Our target was a class E sortase from an Actinomycetota bacterium, possibly just one domain of it. Sortases are enzymes that attach proteins to the bacterial cell surface. The site combined an exposed strand edge with a neighbouring helix and loops, and the binder was a 79-residue miniprotein.

Target sequence: MDRQPTHELSRRAVLAALGVGGIATVGSVYSKVALSNRTSTRARALLTTEVRDEWAQGVETVAHSGAPVSTPRGSTIGFLYIPRLRNQVWGFPIVEGTNPRQLNVGIGHLTQTALPGEVGNVALFGHRTTYGKPFDKFDEIVAGDVAILETKDSWFVYTLIANATVAPDAMWVAKPNPFRNGVLKEALPDWKSMPNKVLSLITCTPKFSTKYRWVWWGTQTAQTSHDNPPSALTST

Starting binder: GSDDERRAALEELNKKLSDQFGMTIERTDSGYVLAVTRNPDVDMEEVLELADSYGLRAVAVNLADGRRVLVVPIDGDFQ

The two are predicted to dock like this:
Amino acid sequence: MDRQPTHELSRRAVLAALGVGGIATVGSVYSKVALSNRTSTRARALLTTEVRDEWAQGVETVAHSGAPVSTPRGSTIGFLYIPRLRNQVWGFPIVEGTNPRQLNVGIGHLTQTALPGEVGNVALFGHRTTYGKPFDKFDEIVAGDVAILETKDSWFVYTLIANATVAPDAMWVAKPNPFRNGVLKEALPDWKSMPNKVLSLITCTPKFSTKYRWVWWGTQTAQTSHDNPPSALTST
Amino acid sequence: GSDDERRAALEELNKKLSDQFGMTIERTDSGYVLAVTRNPDVDMEEVLELADSYGLRAVAVNLADGRRVLVVPIDGDFQ
Repeated sequence: MDRQPTHELSRRAVLAALGVGGIATVGSVYSKVALSNRTSTRARALLTTEVRDEWAQGVETVAHSGAPVSTPRGSTIGFLYIPRLRNQVWGFPIVEGTNPRQLNVGIGHLTQTALPGEVGNVALFGHRTTYGKPFDKFDEIVAGDVAILETKDSWFVYTLIANATVAPDAMWVAKPNPFRNGVLKEALPDWKSMPNKVLSLITCTPKFSTKYRWVWWGTQTAQTSHDNPPSALTST
Repeated sequence: GSDDERRAALEELNKKLSDQFGMTIERTDSGYVLAVTRNPDVDMEEVLELADSYGLRAVAVNLADGRRVLVVPIDGDFQ
């Protein structure tokens, strides 16, 4: 009896040893993305519960046990809501810092940039395809959309007005006044009328690539006390 | 020199942006070239990749008034 199984077994053994060739490579990337999203969802849910409990008790947020942050800002800034992206970004935690550890759980705030409500530029980094993929649908955002930042004491509403695709080393996108300095000033004829409280939402593009950064800029258009959620939050 | 090569690349890029994408080319007093369109069918990531292929640094901007602008520093770097 000619053993066709010996030939098939040898091929399967080689594929197993090499991580299942090209098909396995595509399947492996998909599996890693799916696992990262599930792991991030669990970690994010725990963080969200912890922060909500601390806010209810009047405690400033320090969400990372064993990694104390010696700043008045704490380790979790608040939560991000984008009505256009309701299925992706609805109460998504904003964590202080943009290292992989922070970005695995939440949207990262660049530590040297403004906090919500301050003069300057609140720079927020979010994953496009992994770790909960908050910015998966970034391409659906249009000018006039809002991004809402919830802090312990306040809600801040930013209206999104411009976007750009830039090289990864374009540090100017997070500068305090991007509309007055450099590129946006030249491209935006009404730049002199731009408010000085800015938000930057930053992600990678194209999907599954780090070739470019995609940035949406907005300016603050409202602020309410935490007890008075903005109408954009309660409207669908 | 290298300035001559960059200038030649910029001139070739400007021609392609005008001829192939229908973009209007402007030079600013601040040392930038702006390639401008209102055509929503122009893929600004493709335009940015074209500039990259010439070794030119650039930024692709989409504005609320419908303009799409490629910004290219004449001196080679952003300020």

Every structure here was computed rather than measured, and so was every verdict on whether binding rose, fell or held steady.

In the starting model, the binder's third strand and the following loop paired with the target's backbone at Ile161, Asn163 and Thr165. On one side, the binder's sheet met the target helix bearing Val183, Glu186 and Ala187. On the other, its second helix lay against the target's Lys211 and Tyr212. Each variant was built on the best design so far, the template, and compared with it.

We began with R57Y and N62F, which underperformed badly in silico. The binder's loop residue Arg57 had formed a salt bridge with the target's Asp169, whereas tyrosine only rested against Ala167. On the third strand, Phe62 kept the backbone pairing with the target's Asn163 but could not supply asparagine's side-chain hydrogen bond. Either polar loss may have mattered.

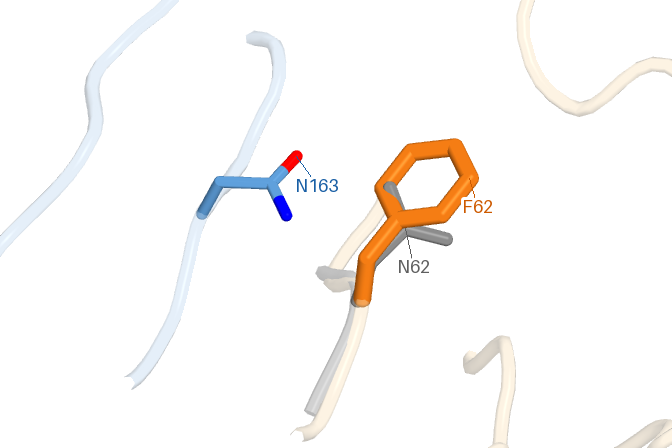
N62F beside the target's Asn163, with the old side chain gray, the new one orange and target residues blue. Only one of the repeated predictions is pictured each time, with dashes for its possible hydrogen bonds; a bond that most other predictions lack is treated as absent in the text.

The variant with L34F and L48S also underperformed by a wide computed margin. On the binder's second strand, phenylalanine touched the target's Glu186 as leucine had. In the second helix, however, Leu48 had packed against the target's Thr165 and Tyr212, and the small, polar serine held neither. The binder's Ala60 also lost its backbone bond to Thr165, suggesting a loosened interface.

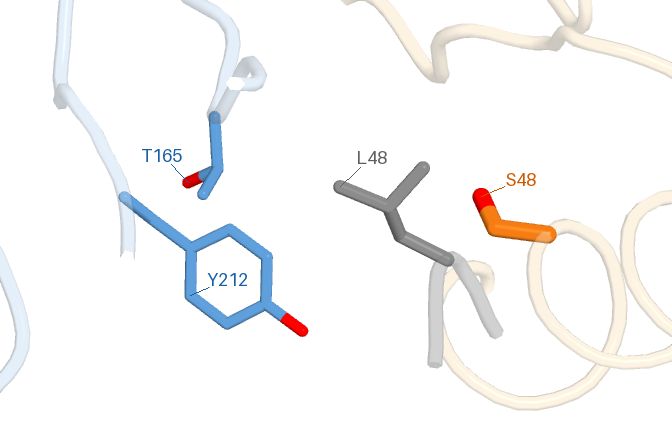
L48S with the target's Thr165 and Tyr212.

Next came E45L and V47L, which outperformed the template in silico. Both lay in the binder's second helix. Glu45 had touched the target's Tyr212, and leucine reached Pro206 as well, plausibly a better match for those rings than a charged group. Position 47 made no lasting target contact either way. Although the binder's Asp52 lost its hydrogen bond to Tyr212, this pair became the template.

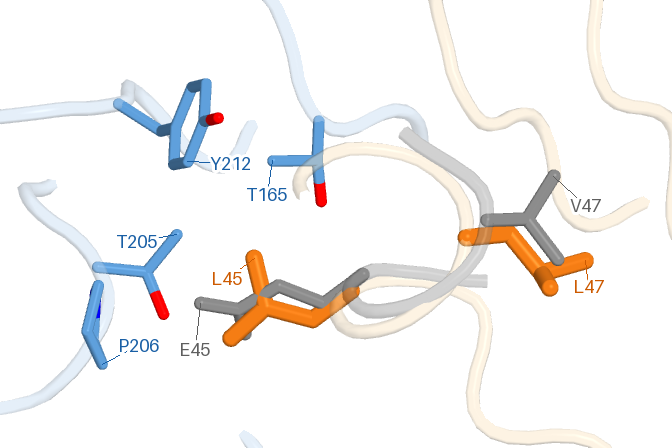
E45L and V47L with the target's Thr165, Thr205, Pro206 and Tyr212.

With T28S and N62Q, computed performance was essentially unchanged. Serine, on the binder's first strand, still touched the target's Glu186. Glutamine preserved asparagine's backbone and side-chain hydrogen bonds to the target's Asn163, so the longer amide seemed tolerable. The template stayed.

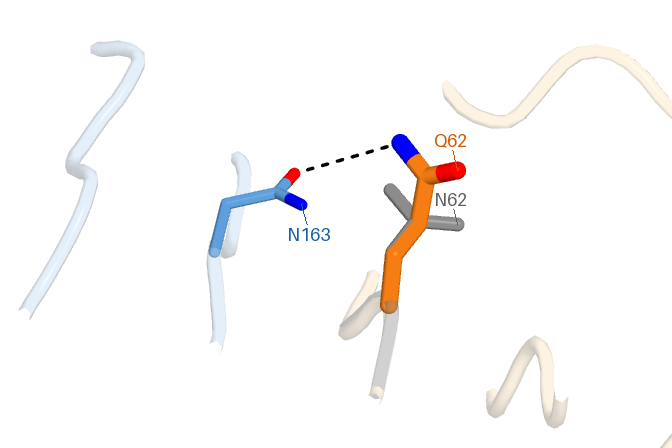
N62Q next to the target's Asn163.

N14L with T28K outperformed the template in silico and replaced it. Position 14, in the binder's first helix, had no persistent target contact before or after. Lys28 lay against the target's Glu186, as threonine had. A positive charge near that acid might have helped, but no salt bridge appeared, and the contacts alone did not explain the gain.

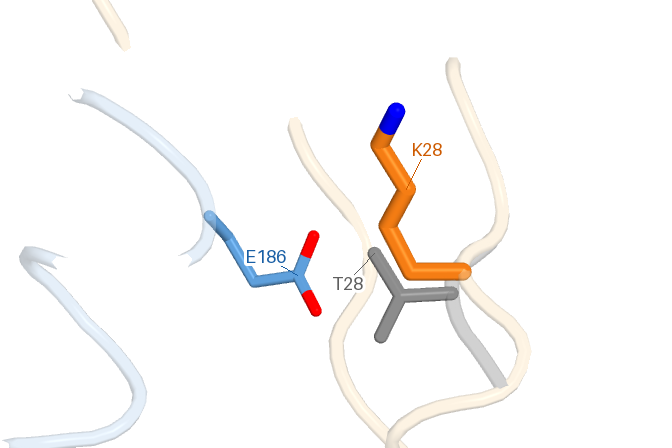
T28K alongside the target's Glu186.

On this template, K28S and N62Q underperformed in silico. The binder's Ser28 only grazed Glu186, while Gln62 retained its hydrogen bonds to the target's Asn163 but lost the packing. Serine and glutamine had been harmless when position 28 started as threonine, which hinted that giving up lysine was the cost.

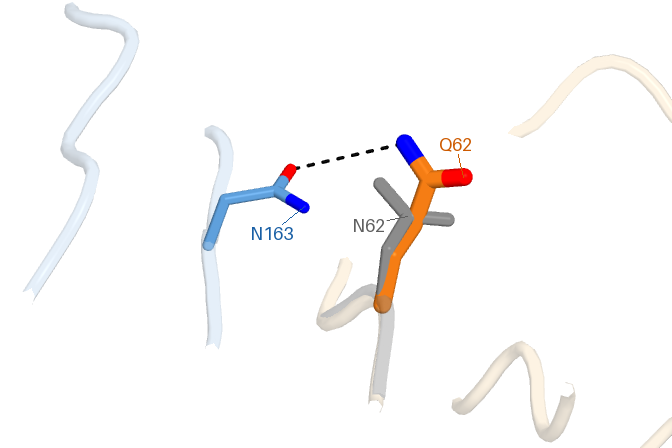
N62Q and the target's Asn163.

D52L together with N62L underperformed heavily in the calculations. By now Asp52, in the binder's second helix, formed a salt bridge with the target's Lys211, and leucine exchanged that for contact with Tyr212. Leu62 kept only the backbone pairing with Asn163. Both mutations put hydrocarbon where a polar group had found a partner, a likely reason for the drop.

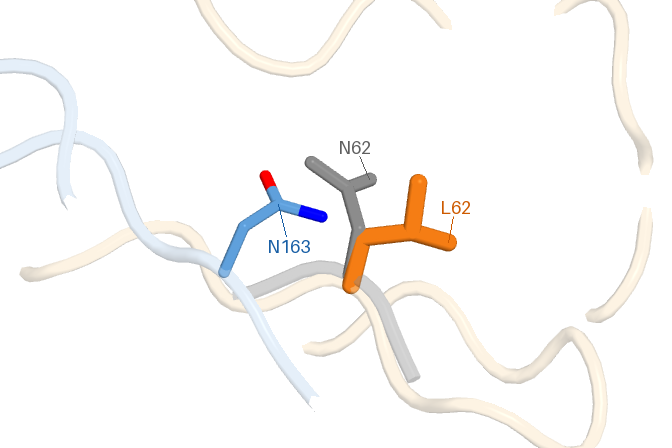
L52's partner mutation, N62L, near the target's Asn163.

We then had L34I and Q79V, an underperforming pair in silico. Isoleucine, which branches closer to the backbone than leucine, scarcely reached the target's Glu186. At the binder's C terminus, valine gave up glutamine's faint touch on the target's Asn181. The binder's Leu45 also slipped off Pro206, so the cost may have been spread across the interface.

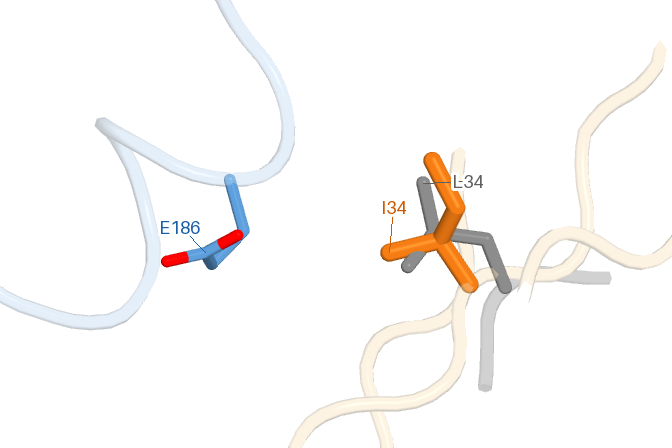
L34I beside the target's Glu186.

E49L and V61M underperformed the template in silico as well. In the binder's second helix, Leu49 kept glutamate's contact with Tyr212 and added Lys211. On the third strand, Val61 had only brushed the target, while methionine packed against its Ala164, Val183, Leu184 and Ala187. Yet the binder's Leu34 left Glu186 and its Leu63 left Leu188. The added bulk may have displaced existing packing.

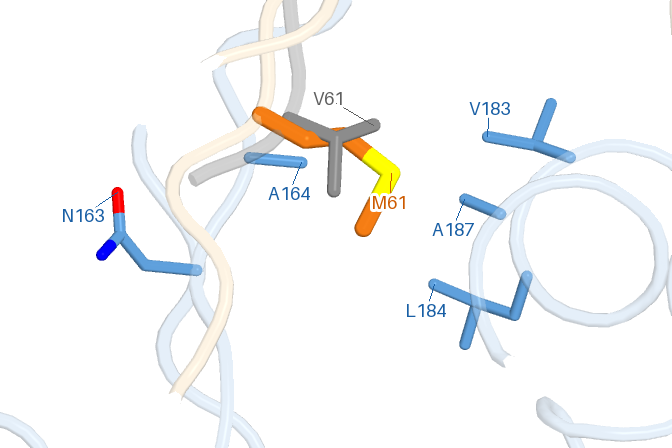
V61M among the target's Asn163, Ala164, Val183, Leu184 and Ala187.

For R57K with L63M, the computed result was again underperformance. Met63, on the binder's third strand, covered the target's Ala187 and Leu188 as leucine had. Lys57 kept the positive charge but lost the bridge to Asp169, perhaps lacking arginine's reach and forked hydrogen-bonding group. The binder's Asp52 also lost its bridge to Lys211.

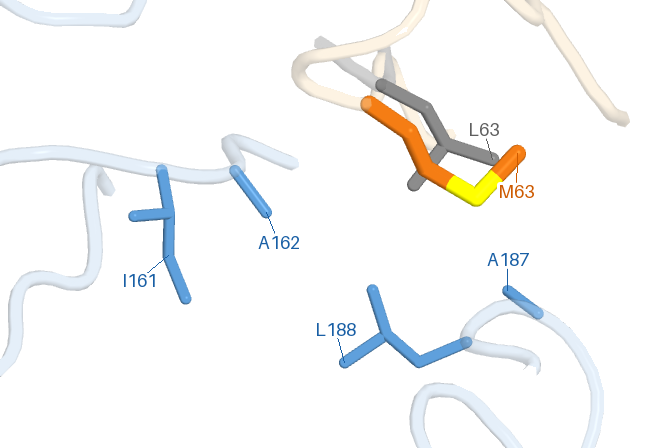
L63M with the target's Ile161, Ala162, Ala187 and Leu188.

Combining E49P and R57Q produced a variant that underperformed sharply in silico. Pro49 still touched the target's Tyr212, but proline lacks the backbone hydrogen that a helix normally uses. Consistent with a distorted helix, the binder's Leu45 moved from Pro206 and Tyr212 to Thr165. Neutral Gln57, meanwhile, lost the link to the target's Asp169.

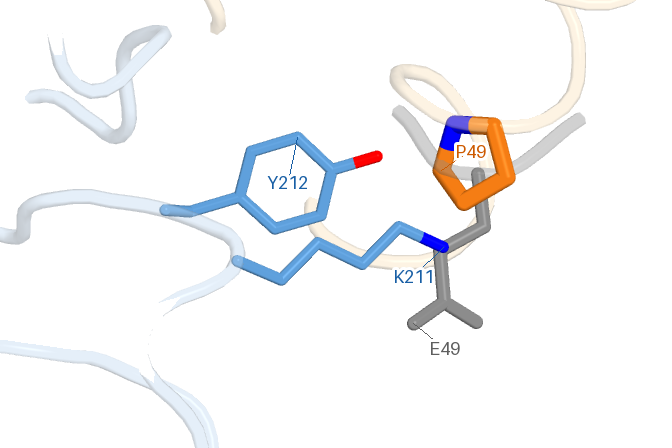
E49P near the target's Lys211 and Tyr212.

K28T and L45E, which restored the starting residues at those positions, greatly underperformed the template in silico. The binder's Thr28 gained a hydrogen bond to Glu186, and Glu45 still touched Pro206 and Tyr212, though Leu34 lost Glu186 and Asp52 lost its bridge to Lys211. Because Leu14 and Leu47 remained, the result suggested that Lys28, Leu45 or both had contributed to the earlier gains.

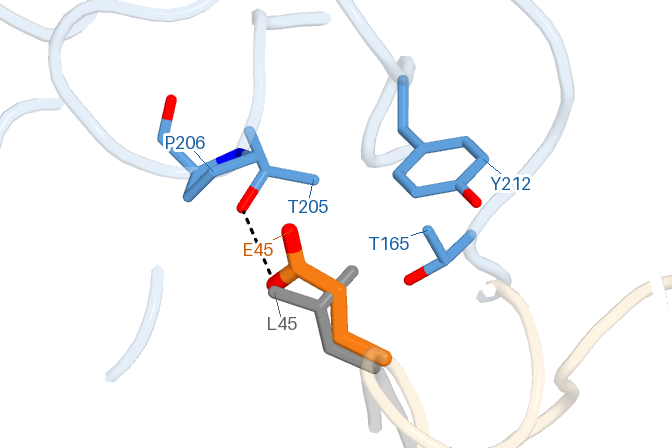
L45E with the target's Thr165, Thr205, Pro206 and Tyr212.

The variant carrying L48T and R67I underperformed in the modelling. The binder's shorter Thr48 held on to Tyr212 but no longer reached Thr165. On the fourth strand, Arg67 had donated a hydrogen bond to the backbone of the target's Ala187, which isoleucine's side chain could not do. Either loss could have been responsible.

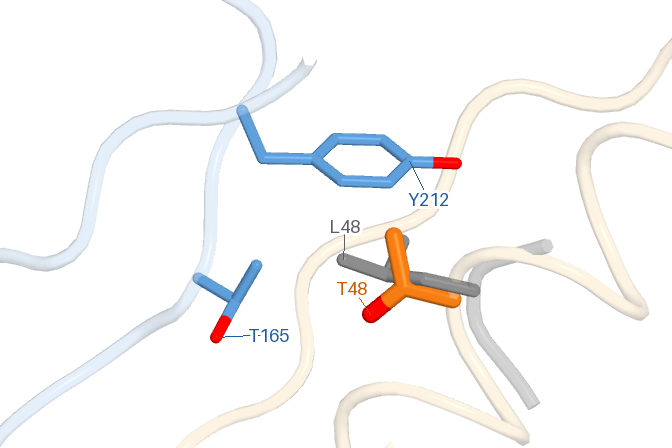
L48T beside the target's Thr165 and Tyr212.

G55K and I74A outperformed the template in silico. Both sat in binder loops, and neither position had a lasting target contact before or after. The binder's Tyr32 did gain packing against the target's Val183, so a subtle repositioning was possible, but the contacts offered no direct explanation. Both mutations were carried forward.

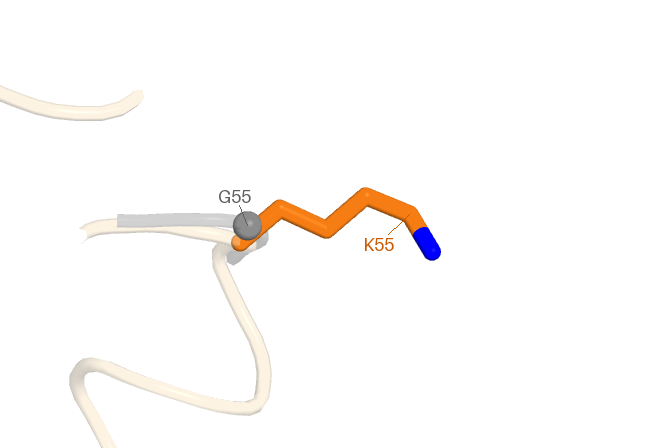
G55K, with no target residue close enough to be drawn.

Against that new template, L34D and L48Q markedly underperformed in silico. The binder's Asp34 made only a glancing contact with Glu186 and placed one negative charge near another. Gln48 kept Tyr212 but lost Thr165, just as serine and threonine had lost it. Since glutamine is not short, leucine's nonpolar shape seemed to matter as well as its length.

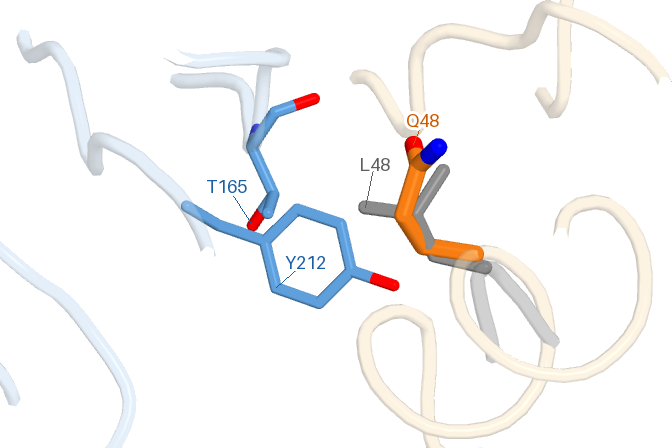
L48Q with the target's Thr165 and Tyr212.

In silico, K28T with F78D underperformed by a large margin. The binder's Thr28 again hydrogen-bonded to Glu186. Near the C terminus, Phe78 had packed on the target's Val183, and aspartate abandoned that nonpolar contact. The binder's Tyr32 also came away from Gly182 and Val183, and its Leu34 from Glu186, suggesting a weaker hold on the target helix.

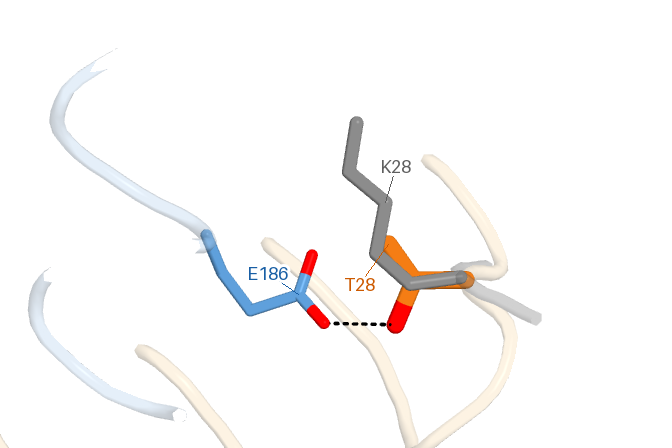
K28T next to the target's Glu186.

K28T and L45E returned, now alongside Lys55 and Ala74, and once more underperformed severely in silico. This time the binder's Glu45 touched Pro206 but not Tyr212. Thr28 made its hydrogen bond to Glu186, while Tyr32 and Leu34 lost packing on the target helix. That extra bond evidently did not compensate for the other changes.

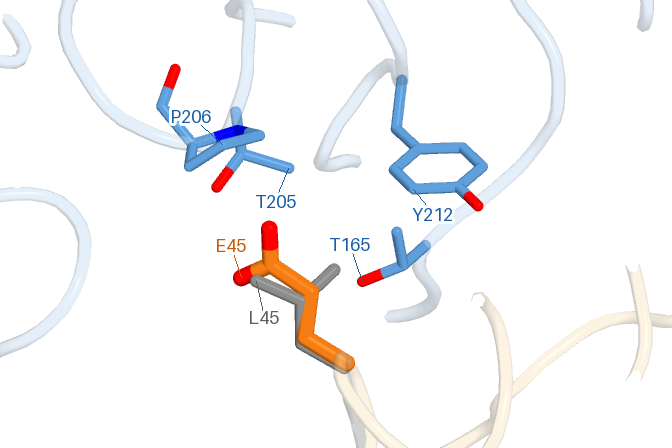
L45E near the target's Thr165, Thr205, Pro206 and Tyr212.

Y32K with L34F, both on the binder's second strand, underperformed the template in silico. Tyr32 had spread across the target's Gly182, Val183 and Glu186, and lysine traded that for a salt bridge with Glu186. Phe34 kept Glu186 and added Ala187. An exposed ion pair may have been worth less than tyrosine's broad contact, though phenylalanine could also have fitted poorly.

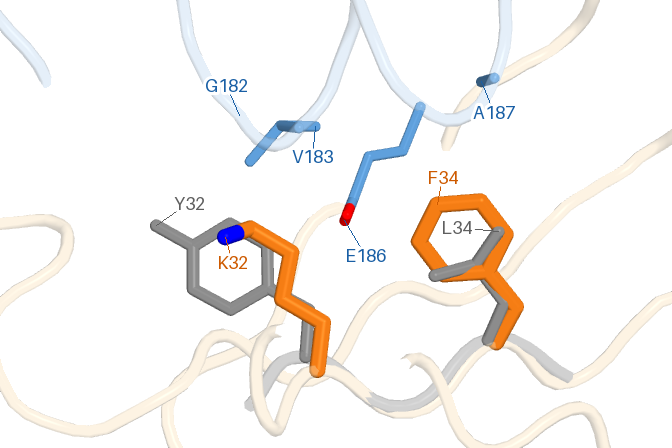
Y32K and L34F with the target's Gly182, Val183, Glu186 and Ala187.

The best design overall therefore carried N14L, T28K, E45L, V47L, G55K and I74A. It far outperformed the starting binder in silico, and its interface was predicted with confidence.

Final binder: GSDDERRAALEELLKKLSDQFGMTIERKDSGYVLAVTRNPDVDMLELLELADSYKLRAVAVNLADGRRVLVVPADGDFQ

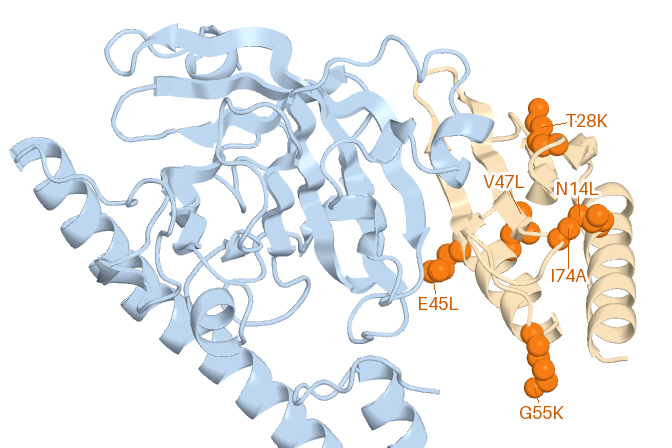
The whole final complex, with the target pale blue, the binder pale orange and side chains that differ from the start as orange spheres.

So what did this target want? Mutations always came in pairs, so preferences at single positions remained inferences. The predictions favored a binder strand paired with the target's Ile161, Asn163 and Thr165 through binder positions 64, 62 and 60, with an amide side chain at 62. They favored leucines at binder positions 45 and 48, covering the target's Pro206, Tyr212 and Thr165, and complementary charges nearby: the binder's Asp52 for Lys211 and its Arg57 for Asp169.

Along the target helix, the favored design placed Lys28, Ser30 and Leu34 around Glu186, the aromatic Tyr32 and Phe78 with Val59 and Val71 against Val183, and Leu63 and the hydrogen-bonding Arg67 at Ala187.

The predictions disfavored variants with polar residues at binder position 48, acids at 34, 45 or 78, hydrophobic residues at 52 or 62, replacements for Arg57, or proline in the second helix. Above all, they argued against gaining a new contact at the expense of packing that was already in place.